# Mutating a nanobody against a pyridoxamine 5'-phosphate oxidase family protein

The starting design is a 113-residue nanobody with no reliably predicted position on its target, a pyridoxamine 5'-phosphate oxidase family protein.

Target sequence: MKPREMSRDECEELLAKSRFGRIGLSTGDRPYVLPMSYVYAGGVILLHSGLAGKKLDMARENPFVSFEVDSVEGGRWRSVIASGRVRLSSDAGAKERLFDLFTRGEMGGHAGKAFRREDMVKMPMVIWEIEIEELAGREGVW

Starting nanobody: QVQLQESGGGLVQAGGSLRLSCAASGNVFRGDFNGWYRQAPGKEREFVAAILDDGGASYADSVKGRFTISRDNAKNTVYLQMNSLKPEDTAVYYCASILQNYWGQGTQVTVSS

Folding the sequences together gives this model.
């Protein structure tokens, strides 16, 4: 069975439903792929990382990235690839946006208040914003 | 879906050390901030430390240099090594999967003079 090309709406639906994918980075024509958690909203893929490491160094040198998300259920699979440019920020606003997207009214806690916005601002991390320039998806059956 | 289980609390003299453990079952800690909060009697819960998926760590100012957070991904376990303990560190310590808002039931740490 030949794979079907997914519509943009279908691609965005898969991005919105998942929280986990793989980012593709490169420097000097050497590719590097690793798993990363993310949130999709407003045409933007948001990720986070610590302040140092290979992936961060590569993204600073080359902002062109790809991001892949897939789902496999029974004999059916879907795969979406978003390609674009990444912007890296440690600004309080970027961290607060990530917090707000994860907590979209679904917060609850066993011992009272959940993680607060001011605690997010203090965390030593980098927010990755992928602005999508190209979005394509395929769907098939095994 | 995530269940968190703390252990390692107890009574210790000032200047002593304890190591707290937080074992997770269900979904792994990927992409979330695993961390520790504490609550002393009559006080609001406060942030202690968090660790990101890639090993980056954040600490409250009051514990910097004394506490170290770490993770063993093979065991899905997060640790808080607490050194140079002070009476003001006395609290119930909660493990959390912060962005997913899952919390453990807490473990008591008591530091005596």
């Amino acid at each position: 069975m030949k794979p079907r090309e997914m519509s943009r709406d279908e691609c965005e639906e898969l991005l919105a439903k998942s929280r986990f994918g793989r980012i593709g980075l490169s420097t000097g024509d050497r590719p590097y792929v690793l798993p990363m958690s993310y949130v999709y909203a407003g045409g933007v893929i948001l990720l986070h990382s610590g302040l140092a490491g290979k992936k961060l160094d590569m993204a600073r040198e080359n902002p062109f990235v790809s991001f892949e998300v897939d789902s496999v259920e029974g004999g059916r699979w879907r795969s979406v690839i978003a390609s674009g440019r990444v912007r890296l920020s440690s600004d309080a606003g970027a961290k607060e946006r990530l917090f707000d997207l994860f907590t979209r009214g679904e917060m609850g806690g066993h011992a009272g208040k959940a993680f607060r916005r001011e605690d997010m601002v203090k965390m030593p991390m980098v927010i990755w914003e992928i602005e999508i320039e190209e979005l394509a998806g395929r769907e098939g059956v095994w | 879906q995530v269940q968190l289980q703390e252990s390692g609390g107890g009574l210790v003299q000032a200047g002593g050390s304890l190591r707290l453990s937080c074992a997770a079952s269900g979904n792994v800690f990927r992409g979330d901030f695993n961390g520790w909060y504490r609550q002393a009697p009559g006080k609001e819960r406060e942030f202690v430390a968090a660790i990101l998926d890639d090993g980056g760590a954040s600490y409250a100012d009051s514990v910097k240099g004394r506490f170290t957070i770490s993770r063993d991904n093979a065991k899905n376990t997060v640790y808080l090594q607490m050194n140079s303990l002070k009476p003001e560190d006395t609290a119930v310590y909660y493990c959390a999967s912060i962005l997913q808002n899952y919390w453990g039931q807490g473990t008591q740490v008591t530091v005596s003079s």

All structures and outcomes here are computed predictions, plausible but untested by experiment. Each trial mutates the best nanobody so far, called the template. Residues are numbered sequentially along each chain, not by an antibody scheme.

## Trial 1

Q: What does mutating glycine 31 to aspartate in CDR1 do?

A: Predicted binding is essentially unchanged, so glycine stays. Asp31 hydrogen-bonds to target His48, but through its backbone, which needs no particular side chain.

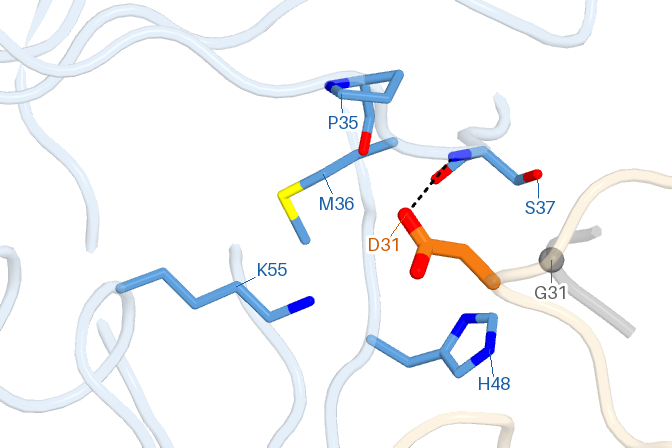
Glycine 31 (gray) to aspartate (orange), with target residues including Ser37, His48 and Lys55 in blue. The close-ups each come from a single predicted structure, whose polar contacts are dashed; some don't hold up in repeat predictions, and the text doesn't count them.

## Trial 2

Q: How does phenylalanine 33 to leucine, also in CDR1, fare?

A: Predicted binding is stronger, and Leu33 enters the template. The nanobody now has a defined pose, with Leu33 against target Phe115 and Met123. A smaller, more flexible hydrophobic side chain may fit this nonpolar patch better than a ring.

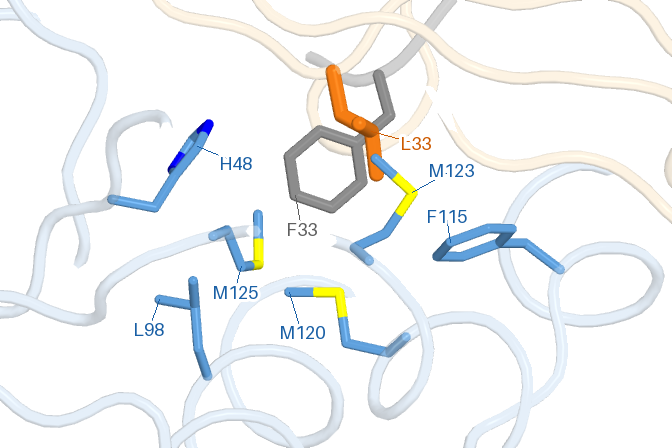
Phenylalanine 33 to leucine, with target Phe115, Met123 and Met125.

## Trial 3

Q: What follows from changing asparagine 101 to leucine in CDR3?

A: The mutation weakens predicted binding and is dropped. Asn101 rests against target Met107, whereas the variant cannot be placed reliably. Leucine might seem a natural partner for methionine, so the result suggests that the polar amide matters.

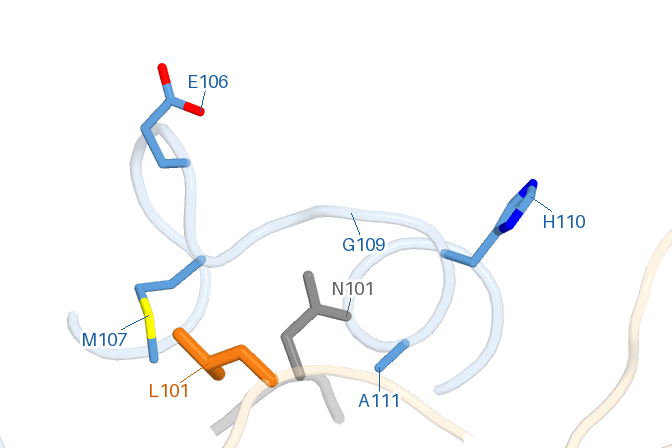
Asparagine 101 to leucine, overlaid on the template's pose, with target Glu106 and Met107.

## Trial 4

Q: What if leucine 52 to tyrosine in CDR2 is paired with glutamine 100 to tryptophan in CDR3?

A: Predicted binding is weaker, and neither is kept. In the template, Leu52 lies against target Gly50, Met123 and Met125, while Gln100 grazes target Ser37. With two larger rings, the pose becomes uncertain. Crowding is possible, but either mutation could be responsible.

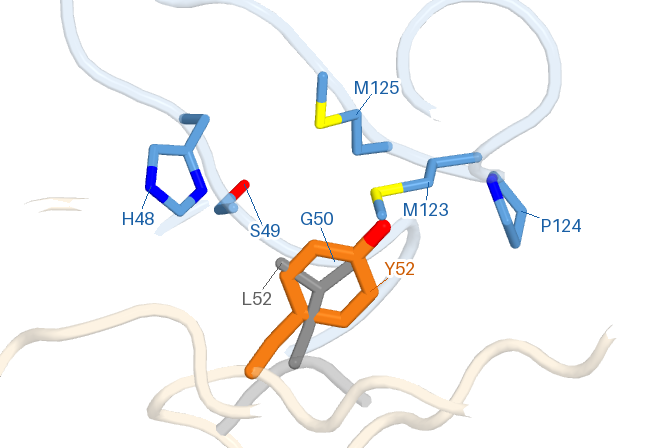
Leucine 52 to tyrosine, with target Gly50, Met123 and Met125.

## Trial 5

Q: How does the design respond to aspartate 54 to leucine in CDR2?

A: With much weaker predicted binding, so Asp54 remains. Aspartate sits against Gly50 in a target loop, and leucine leaves no dependable pose. The loop's backbone may prefer a polar neighbour.

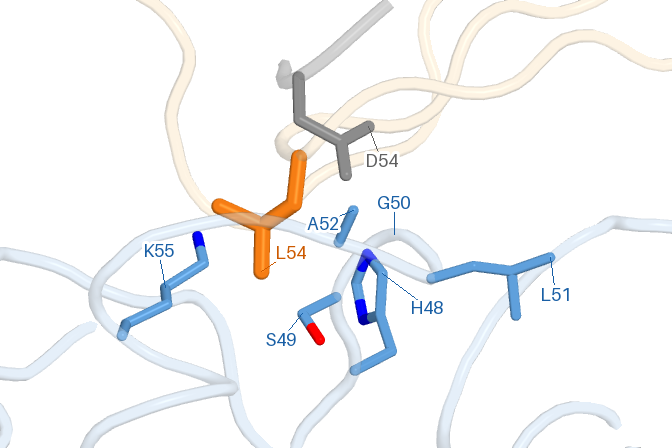
Aspartate 54 to leucine, overlaid on the template's pose, with target Gly50 and Lys55.

## Trial 6

Q: What is the effect of alanine 57 to glycine in CDR2?

A: Predicted binding weakens, and the template stands. Ala57 only brushes target Pro124, yet the variant has no settled placement. So light a contact explains little; glycine may instead loosen the binder's loop.

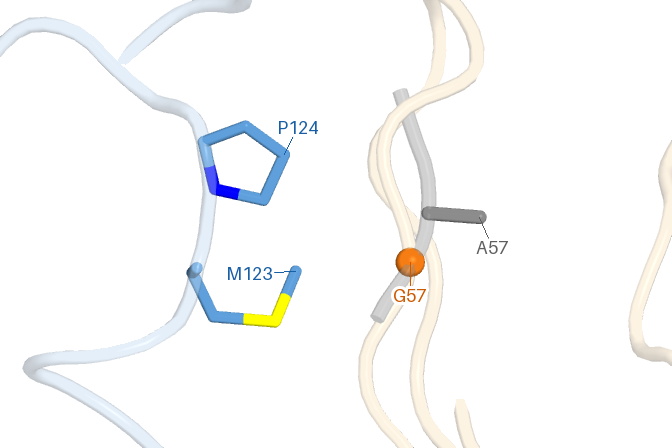
Alanine 57 to glycine, with target Met123 and Pro124.

## Trial 7

Q: What comes of combining leucine 52 to glutamate with serine 58 to glycine in CDR2?

A: The pair gives stronger predicted binding, and both are carried forward. Leu52 contacts target Gly50, Met123 and Met125; its replacement lies along target His48, Ser49 and Gly50 and hydrogen-bonds to the histidine, a suitable partner for a carboxylate. Position 58 trades packing against target Met123 for a faint contact with Pro124.

The pose shifts: binder Asp54 takes over from Asp53 in a salt bridge with target Lys55, and binder Leu33 and Phe47 leave target Phe115. Neither mutation can be credited alone.

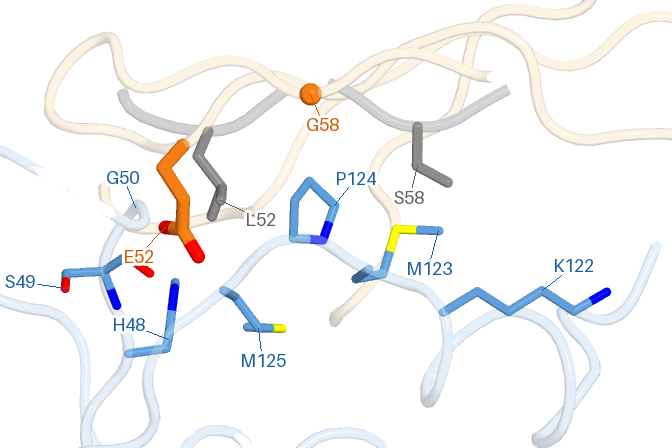
Leucine 52 to glutamate and serine 58 to glycine, with target His48, Gly50, Met123 and Pro124.

## Trial 8

Q: What about glycine 58 to arginine in CDR2?

A: Predicted binding is far weaker, so glycine is retained. Gly58 just reaches target Pro124, and with arginine the nanobody has no clear position. A long, charged side chain may be hard to accommodate here.

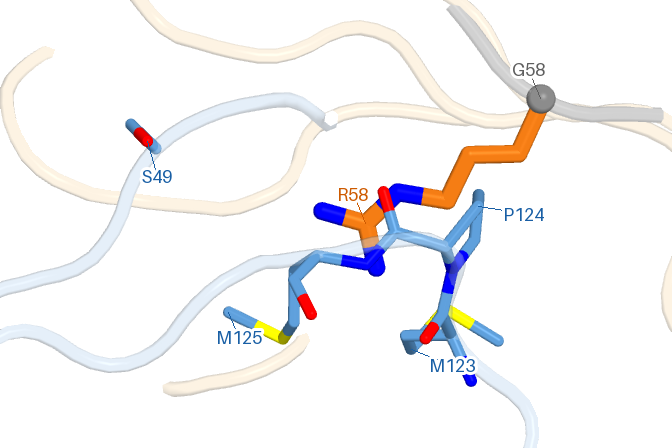
Glycine 58 to arginine, overlaid on the template's pose, with target Met123, Pro124 and Met125.

## Trial 9

Q: How does aspartate 54 to valine in CDR2 turn out?

A: It makes predicted binding much weaker and is discarded. In this template, Asp54 hydrogen-bonds to the backbone of target Gly50 and forms a salt bridge with target Lys55. Valine's side chain can do neither, which may explain why the pose becomes unreliable.

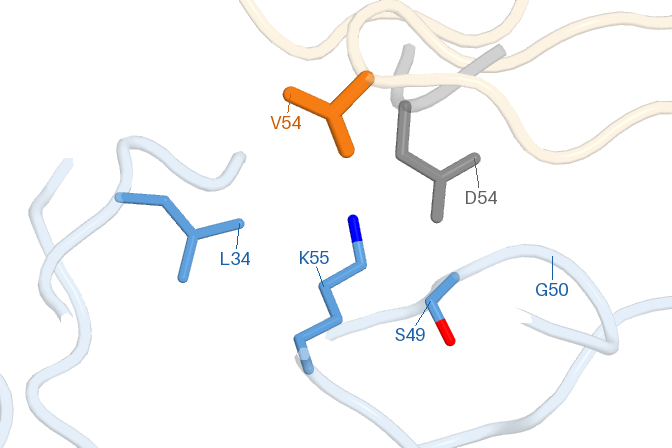
Aspartate 54 to valine, with target Gly50 and Lys55.

## Trial 10

Q: What happens with glycine 56 to serine in CDR2?

A: Predicted binding becomes far stronger, and Ser56 joins the template. Glycine makes no consistent contact, whereas serine rests against target Leu51 and hydrogen-bonds to its backbone, plausibly anchoring CDR2.

The pose also moves, so the gain may be spread out. Binder Phe29 meets target Phe20 and Ser37, and binder Leu33 meets target Phe99. Meanwhile, binder Glu52 stops packing against target His48, and binder Asp54 loses its hydrogen bond and salt bridge.

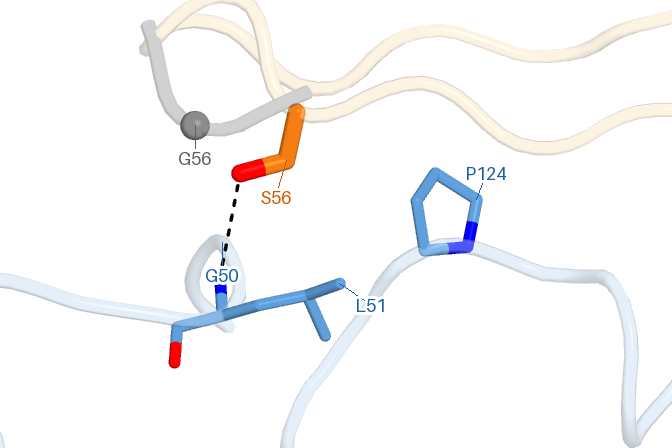
Glycine 56 to serine, with target Gly50, Leu51 and Pro124.

## Trial 11

Q: What does leucine 99 to lysine do in CDR3?

A: Much weaker predicted binding results, and leucine stays. Binder Leu99 nestles among target His48, Leu98, Phe99 and Phe102. Lysine hydrogen-bonds to His48 but loses Leu98, and a charge in this oily pocket probably costs more than the bond repays. Among other changes, binder Phe29 leaves target Phe20 and Ser37.

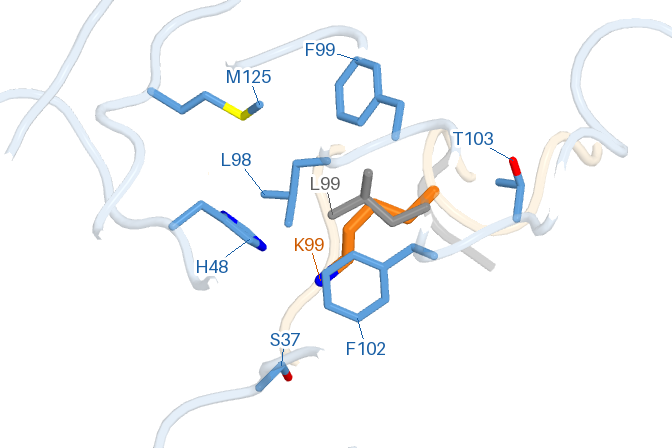
Leucine 99 to lysine, with target His48, Leu98, Phe99 and Phe102.

## Trial 12

Q: How does aspartate 32 to asparagine in CDR1 compare with the template?

A: Its predicted binding is far weaker, so it is set aside. Asp32 skims target His48, and asparagine makes fuller contact. However, the pose shifts, with binder Arg30 replacing Phe29 against target Phe20 and Ser37. That rearrangement may outweigh the local gain.

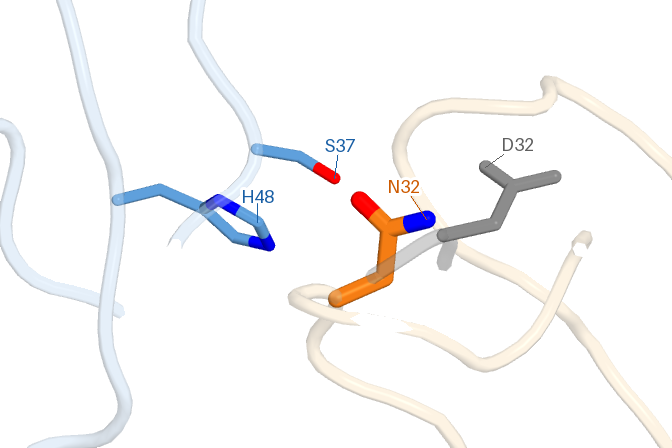
Aspartate 32 to asparagine, with target Ser37 and His48.

## Trial 13

Q: And aspartate 54 to asparagine in CDR2?

A: Predicted binding weakens sharply, and aspartate is kept. Asp54 lies against target Gly50, while the similarly sized amide yields no trustworthy pose. Together with leucine and valine, this points to a need for the negative charge. The contacts do not show why, since this template lacks the salt bridge to target Lys55.

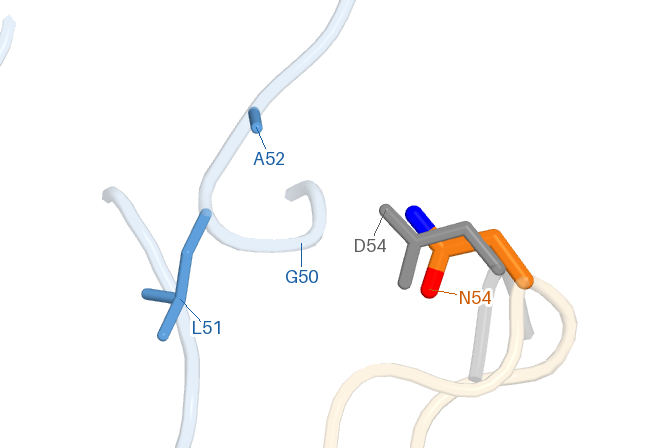
Aspartate 54 to asparagine, overlaid on the template's pose, with target Gly50, Leu51 and Ala52.

## Trial 14

Q: What do alanine 50 to tyrosine and isoleucine 51 to alanine do together in CDR2?

A: They leave predicted binding much weaker and are not adopted. Binder Ala50 contacts target Pro124, which Ile51 touches lightly. The tyrosine instead meets target Gly50 and hydrogen-bonds to the backbone of target Leu51, while the new alanine has no lasting contact. The pose changes, and binder Phe29 loses its partners. Tyrosine's bulk may displace the nanobody, but losing isoleucine could also matter.

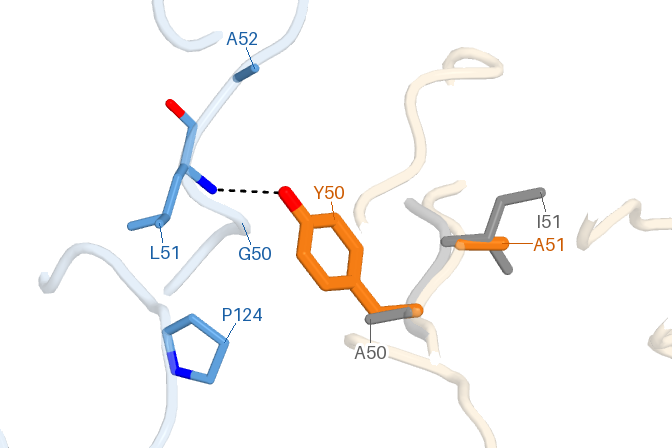
Alanine 50 to tyrosine and isoleucine 51 to alanine, with the template overlaid on the new pose beside target Gly50, Leu51 and Pro124.

## Trial 15

Q: What if phenylalanine 29 to glutamine in CDR1 accompanies glycine 58 to valine in CDR2?

A: Predicted binding is far weaker, and the template is unchanged. Gln29 does not maintain phenylalanine's contacts with target Phe20 and Ser37. Val58 presses against target Pro124, which glycine only grazes, but the pose shifts and binder Phe47 and Asp61 lose target Lys122. The missing ring, the added bulk or both may be responsible.

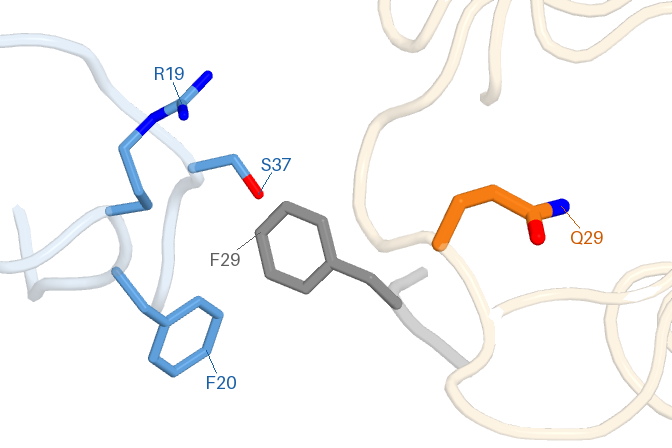
Phenylalanine 29 to glutamine, with target Arg19, Phe20 and Ser37.

## Trial 16

Q: How does leucine 33 to alanine in CDR1 fare alongside serine 56 to asparagine in CDR2?

A: The variant has much weaker predicted binding, so both mutations are dropped. Binder Leu33 contacts target Phe99, Pro124 and Met125, and Ser56 bonds to the backbone of target Leu51. Without them, placement is uncertain. Alanine may be too short or asparagine too large; the trial cannot separate these.

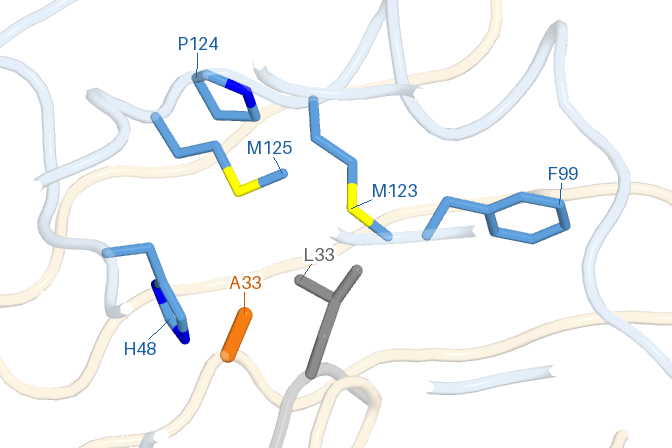
Leucine 33 to alanine, with target Phe99, Pro124 and Met125.

## The best design and what the target wants

The best design comes from trial 10 and carries phenylalanine 33 to leucine, leucine 52 to glutamate, glycine 56 to serine and serine 58 to glycine. Its interface is confidently modelled, and its predicted binding is far stronger than the starting design's.

Final nanobody: QVQLQESGGGLVQAGGSLRLSCAASGNVFRGDLNGWYRQAPGKEREFVAAIEDDGSAGYADSVKGRFTISRDNAKNTVYLQMNSLKPEDTAVYYCASILQNYWGQGTQVTVSS

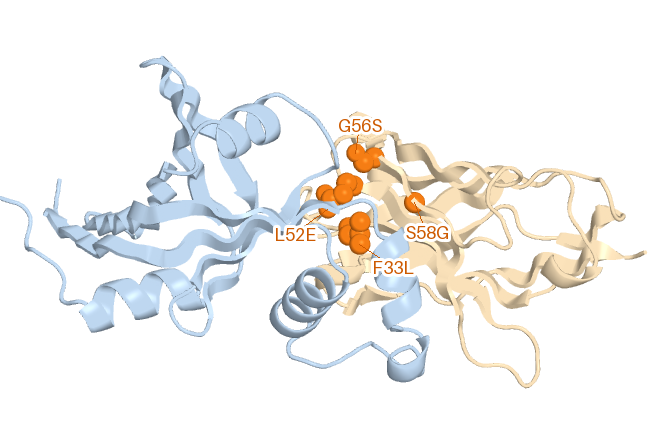
The final complex, with the target pale blue, the binder pale orange and side chains that differ from the start as orange spheres.

The predictions favor hydrophobic side chains facing the target's nonpolar patches: binder Leu99 against helical Leu98, Phe99 and Phe102, binder Leu33 against Phe99, Pro124 and Met125, and probably binder Phe29 against Phe20.

Along target His48 to Leu51, they favor polar CDR2 residues: Glu52 bonding to the histidine, aspartate specifically at 54, and a small hydrogen-bonding serine at 56. Elsewhere, binder Asn101 bonds to the backbone of target Glu106, and framework Phe47 and Asp61 engage target Lys122 through packing and a salt bridge.

On the binder, the predictions argue against lysine at 99, leucine at 101, glycine at 57, arginine at 58 and removing the charge at 32 or 54. Large rings at 50, 52 and 100 also look unfavorable, though that evidence comes only from paired mutations.